# Mutating a minibinder against a Bacteroidota SET domain-containing protein

The target, a SET domain-containing protein from Bacteroidota: MGTLLEIIQSPLHGKGVFATRNITRGEQLVTSHMVLVHVNENLPEVLATLQFPWTEEYDAICISDAGSFFNHSSQPNAKVDERDFENLIQTFVAKTDILKGTEITIYYNDAFEDFVNNF

The starting minibinder, 90 residues long: MEELKELLERLRDMLDAGEENADIMAVAMEAFKVAKDEVDPEDEEQKQQFKKLIRFFRLQAAYVEDPDDIEERDVRKGIYLTEKFIEALQ

A model of the two together, with the target as the first chain:
Amino acid sequence: MGTLLEIIQSPLHGKGVFATRNITRGEQLVTSHMVLVHVNENLPEVLATLQFPWTEEYDAICISDAGSFFNHSSQPNAKVDERDFENLIQTFVAKTDILKGTEITIYYNDAFEDFVNNF
Amino acid sequence: MEELKELLERLRDMLDAGEENADIMAVAMEAFKVAKDEVDPEDEEQKQQFKKLIRFFRLQAAYVEDPDDIEERDVRKGIYLTEKFIEALQ
């Protein structure tokens, strides 16, 4: 496969994930291996912002791949495809065709953005 | 705090009664709005618990394109985090 994705500076926010070639709708982008963190853990802020909800008492972080670097868009070209709770895997897929060099984004509820920035 | 505790009990009752996950999550969102008015941003424990509620609701949308996709595990997490925030208020 070579390097399908690259993580570089983004005009949207910090680093972002970018396509290194044209990607077809439905193509798997990355399979992230998740590390569980109990919700009672207080992580340093830089790590706390990378957590995805998992189960009732656990969140999950992707440490070693692009999974934690997807930025938000209200018109995303990617999405979470599936969470595998038994094997601790989360898969992301292309929601649309993505041209080479395009930033790859997912949706999360930006109505809470003001609360995140103010706390 | 009384309104928030009443909402928590309502959430528990709705879950026990087998109400729709989307309806329960909507009440959890109302509890979050009340929690926003209750949080003391200078109290570190309250602040951390409130941030966990913020992150939960923000990222829940990444998995849900339709209210029918809301799962019971998500509702239980919302209830659990609401309970933890109430504990931090005390």

The site combined hydrophobic surfaces around target Pro53, Tyr108, Phe112, Phe115 and Phe119 with acidic residues including Glu45, Asp59 and Glu113. The binder met it mainly through helices 3 and 4. All structures and outcomes here were computed, not measured. Each variant was compared with its parent, the best design up to that point.

## Phe50Tyr and Leu59Arg

With tyrosine in place of Phe50 and arginine in place of Leu59, predicted affinity climbed. On helix 3, Tyr50 still rested against target Phe119. Arg59 kept leucine's contacts with target Pro53 and Tyr108, added Phe52 and hydrogen-bonded to the Thr49 backbone, which leucine's side chain cannot do. Either mutation may have helped, and both were carried forward.

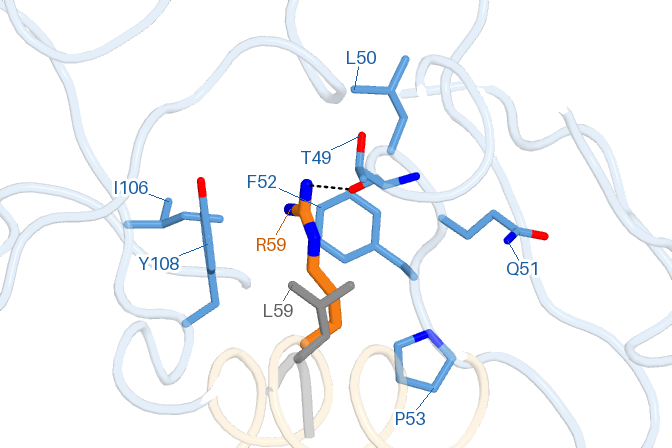
Arginine in place of Leu59 near target Thr49, Phe52 and Tyr108, with the old side chain gray, the new orange and target residues blue. Throughout, dashed lines are the polar contacts of just the one model drawn; the description keeps to bonds found in a majority of the models.

## Ile54Thr, Tyr63Phe and Glu65Lys

In the variant with threonine in place of Ile54, phenylalanine in place of Tyr63 and lysine in place of Glu65, predicted recognition was far poorer. No reliable complex emerged. Plausibly, Thr54 weakened hydrophobic packing, Phe63 forfeited the hydrogen bond to target Gln90, or Lys65 repelled target Lys79 and Lys95.

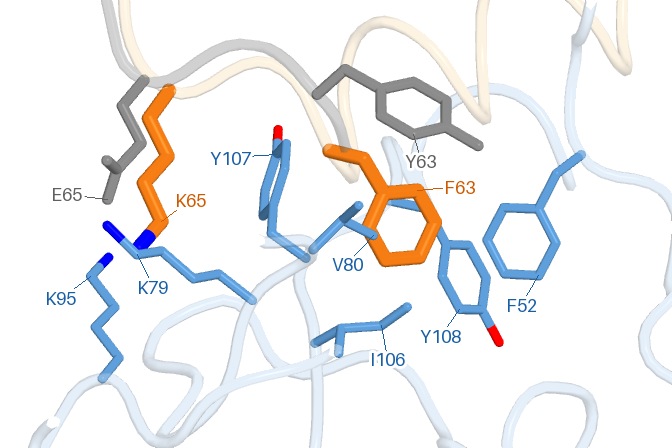
Phenylalanine in place of Tyr63 and lysine in place of Glu65, overlaid on the parent's pose near target Phe52, Lys79 and Lys95.

## Lys84Gln

Judged against the parent, the modelled hold was firmer with glutamine in place of Lys84, and the mutation was kept. It removed a positive charge from helix 4, but both side chains only grazed target Asn40, leaving the gain unexplained.

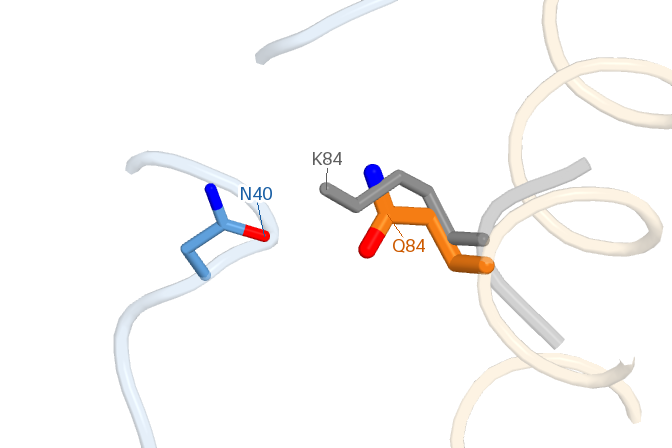
Glutamine in place of Lys84 beside target Asn40.

## Gln48Met, Lys77Arg and Tyr80Leu

With methionine in place of Gln48, arginine in place of Lys77 and leucine in place of Tyr80, predicted affinity fell steeply. Met48 settled against target Asn42. Arg77 kept the salt bridge to target Asp59 but lost the hydrogen bond to the Glu56 backbone, while Leu80 lost target Val39 and Glu56. Arginine's broader tip or the missing aromatic ring may have fitted poorly.

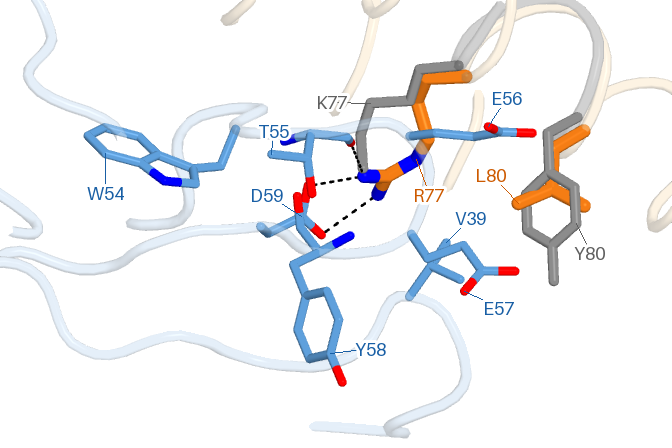
Arginine in place of Lys77 and leucine in place of Tyr80 near target Val39, Glu56 and Asp59.

## Arg59Lys and Arg73Val

In the variant with lysine in place of Arg59 and valine in place of Arg73, computed recognition improved. Lys59 hydrogen-bonded to the backbone of target Gln51 as well as Thr49. Val73, on helix 4, retained target Phe85 and added Thr55. Either new contact could have contributed, and this became the parent.

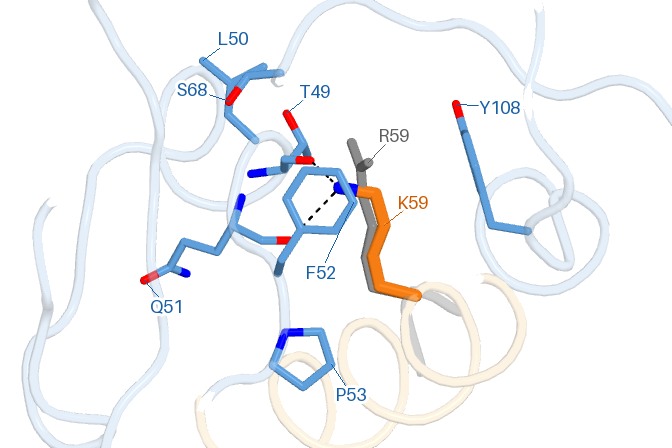
Lysine in place of Arg59 near target Thr49, Gln51 and Tyr108.

## Lys47Arg, Ile54Ala and Ala61Gly

Against the parent, the predicted hold was firmer with arginine in place of Lys47, alanine in place of Ile54 and glycine in place of Ala61. Arg47 reached target Phe119, where lysine had lacked a stable partner. Ala54 traded target Phe112 for Phe115, and Gly61 merely brushed target Tyr107 through Asn109. Binder Tyr50 gained packing and a backbone hydrogen bond with target Phe115, suggesting that smaller side chains let helix 3 settle differently. All three were carried forward, their separate effects unknown.

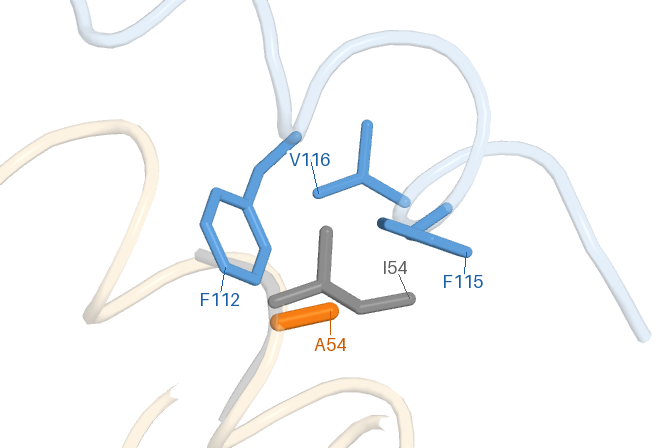
Alanine in place of Ile54 near target Phe112, Phe115 and Val116.

## Lys59Glu and Leu81Phe

With glutamate in place of Lys59 and phenylalanine in place of Leu81, predicted affinity plunged, and the binder could not be placed reliably. Glutamate cannot donate lysine's hydrogen bonds to the target backbone, and Phe81 may have crowded target Val39.

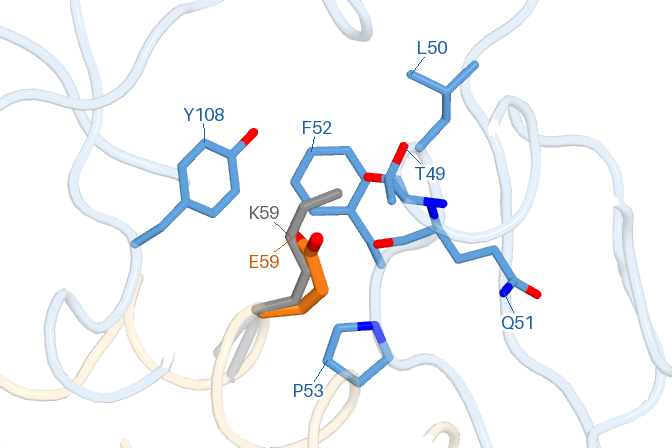
Glutamate in place of Lys59 near target Thr49 and Gln51.

## Asp66Glu

In the variant with glutamate in place of Asp66, predicted recognition roughly equalled the parent's. Neither side chain at this loop position engaged the target consistently, so the extra length apparently offered nothing. Asp66 stayed.

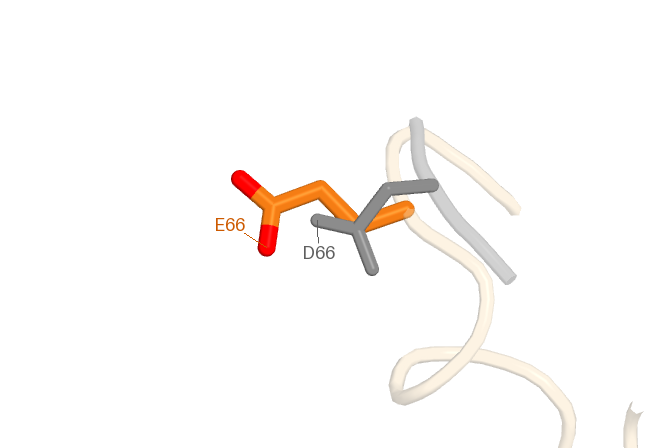
Glutamate in place of Asp66, with no target residue close enough to draw.

## Pro41Leu, Lys52Leu and Lys77Trp

Compared with the parent, the modelled hold was far looser with leucine in place of both Pro41 and Lys52 and tryptophan in place of Lys77. No dependable structure resulted. Pro41 had touched target Phe119, while the lysines had bonded to target Val39, Asn42 and the stretch from Thr55 to Asp59. Hydrophobic replacements probably could not sustain those polar links.

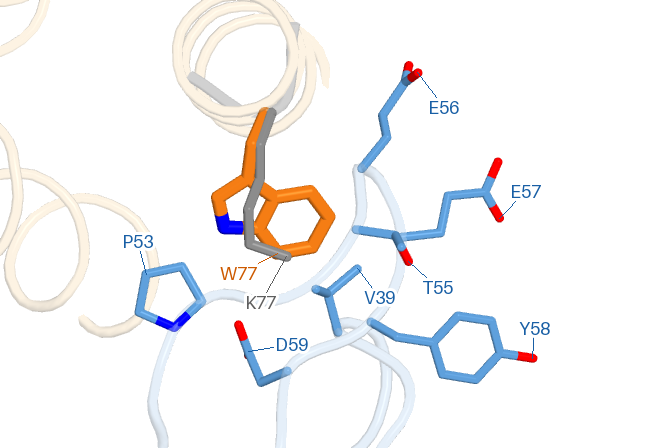
Tryptophan in place of Lys77, overlaid on the parent's pose near target Thr55, Glu56 and Asp59.

## Lys59Glu, Ala62Pro and Arg76Gln

With glutamate in place of Lys59, proline in place of Ala62 and glutamine in place of Arg76, computed affinity dropped sharply. Glu59 retained only target Pro53. Pro62 lost alanine's backbone hydrogen bond to target Tyr107 and its packing on Tyr108, perhaps because proline lacks an amide hydrogen and strains helices. Position 76 still only skimmed target Glu56.

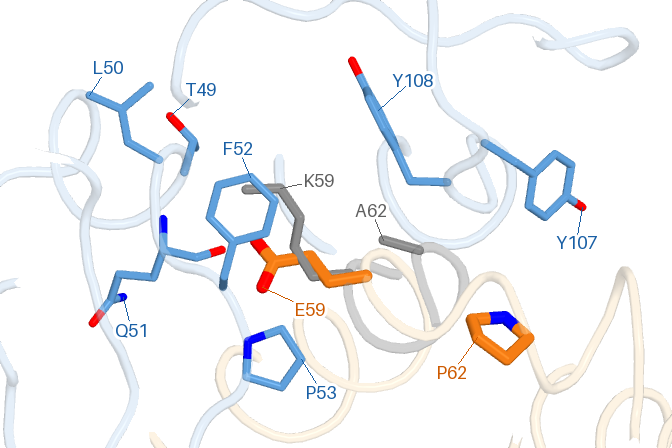
Glutamate in place of Lys59 and proline in place of Ala62 near target Pro53, Tyr107 and Tyr108.

## Pro41Val and Lys51Gly

In the variant with valine in place of Pro41 and glycine in place of Lys51, predicted recognition was poorer. Val41 still met target Phe119, but Gly51 lost both that ring and the salt bridge to target Glu45, making it the likelier cause. Binder Tyr50 also lost its hydrogen bonds to target Phe115 and Asn118.

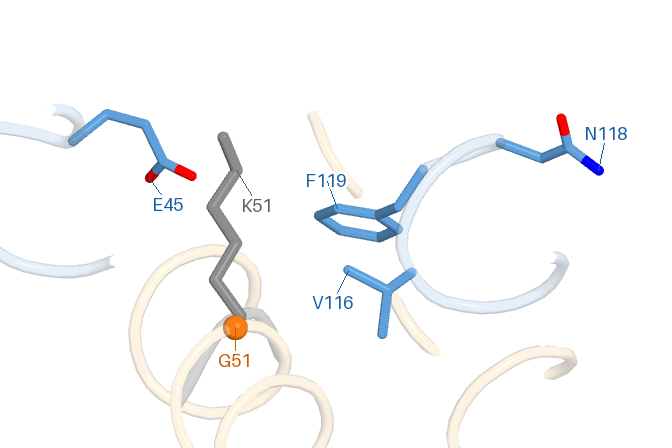
Glycine in place of Lys51 near target Glu45 and Phe119.

## Glu65Pro

Judged against the parent, the expected hold was looser with proline in place of Glu65. The binder loop gave up its salt bridges to target Lys79 and Lys95, and binder Tyr50's hydrogen bonds vanished again. New contacts elsewhere apparently did not compensate.

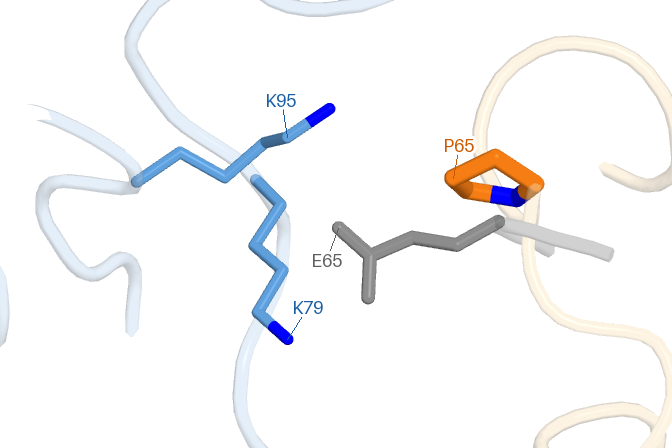
Proline in place of Glu65 near target Lys79 and Lys95.

## Lys77Ala

With alanine in place of Lys77, predicted affinity fell drastically, leaving no credible complex. Lysine had paired with target Asp59 and hydrogen-bonded to the backbone of Thr55, Glu56 and Tyr58. A methyl group can do neither, and this lone mutation pointed to Lys77 as an anchor.

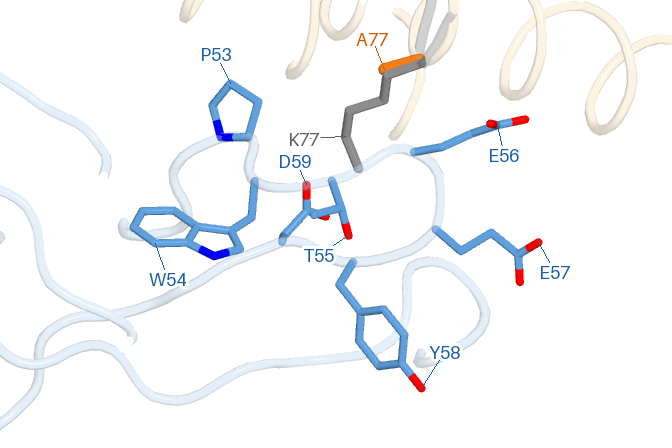
Alanine in place of Lys77, overlaid on the parent's pose near target Thr55, Tyr58 and Asp59.

## Gly61Ile

In the variant with isoleucine in place of Gly61, modelled recognition was poorer. The light contact with target Tyr107 through Asn109 disappeared, as did binder Tyr50's hydrogen bonds. The branched side chain may have shifted the seating of helix 3.

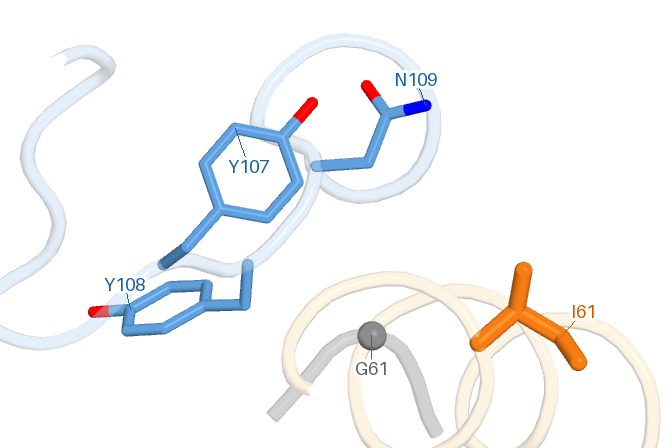
Isoleucine in place of Gly61 near target Tyr107, Tyr108 and Asn109.

## Gln48Ile, Lys51Gln and Lys59Asp

Relative to the parent, the predicted hold was far looser with isoleucine in place of Gln48, glutamine in place of Lys51 and aspartate in place of Lys59. Ile48 still touched target Asn42, but Gln51 lost the salt bridge to target Glu45, and Asp59 kept only target Pro53. Removing the positive charges probably mattered most.

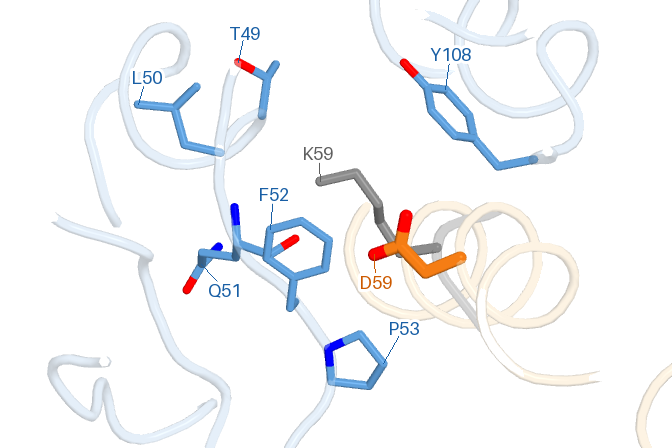
Aspartate in place of Lys59 near target Thr49, Gln51 and Pro53.

## Tyr80Phe

With phenylalanine in place of Tyr80, predicted affinity was essentially preserved. The ring still lay against target Val39, Glu56 and Glu57, suggesting that the hydroxyl was dispensable. The parent was retained.

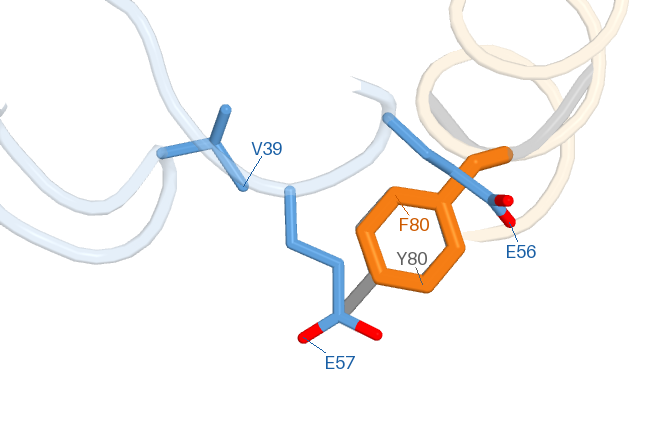
Phenylalanine in place of Tyr80 near target Val39, Glu56 and Glu57.

## Phe56Asp, Arg58Glu and Gln60Ala

In the variant with aspartate in place of Phe56, glutamate in place of Arg58 and alanine in place of Gln60, computed recognition was far poorer. Asp56 exchanged packing on target Pro53 for a position near the like-charged Asp59, and Glu58 lost the salt bridge to target Glu113. Position 60 remained marginal. The new acids were likely repelled by the target's own.

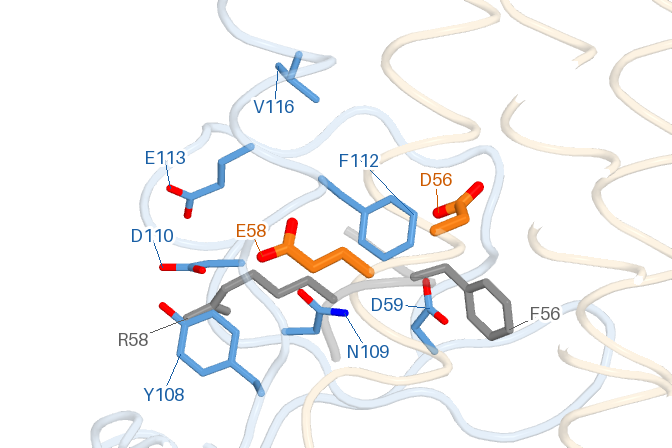
Glutamate in place of Arg58 and aspartate in place of Phe56 near target Asp59, Phe112 and Glu113.

## The final design and the target's preferences

The best design carried Arg47, Tyr50, Ala54, Lys59, Gly61, Val73 and Gln84, and was predicted to bind far better than the starting minibinder.

Its sequence: MEELKELLERLRDMLDAGEENADIMAVAMEAFKVAKDEVDPEDEEQRQQYKKLARFFRKQGAYVEDPDDIEEVDVRKGIYLTEQFIEALQ

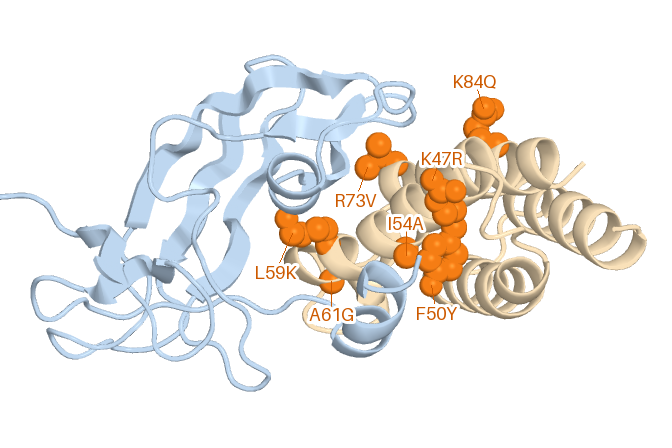
The final complex, with the target pale blue, the binder pale orange and side chains that differ from the start as orange spheres.

The predictions favored positive binder residues facing the target's acids and backbone carbonyls: most clearly Lys77 and, judging from combined mutations, Lys51, Arg58 and Lys59. Binder Glu65 supplied the opposite charge for target Lys79 and Lys95.

For packing, they favored binder Tyr50 against target Phe115 and Phe119, Phe56 and Tyr63 around target Pro53, either tyrosine or phenylalanine at binder position 80, and small residues at 54, 61 and 62, though most of these were never varied alone. They disfavored designs that replaced Lys77 or carried acids at 56, 58 or 59, proline at 62 or 65, or a bulky side chain at 61.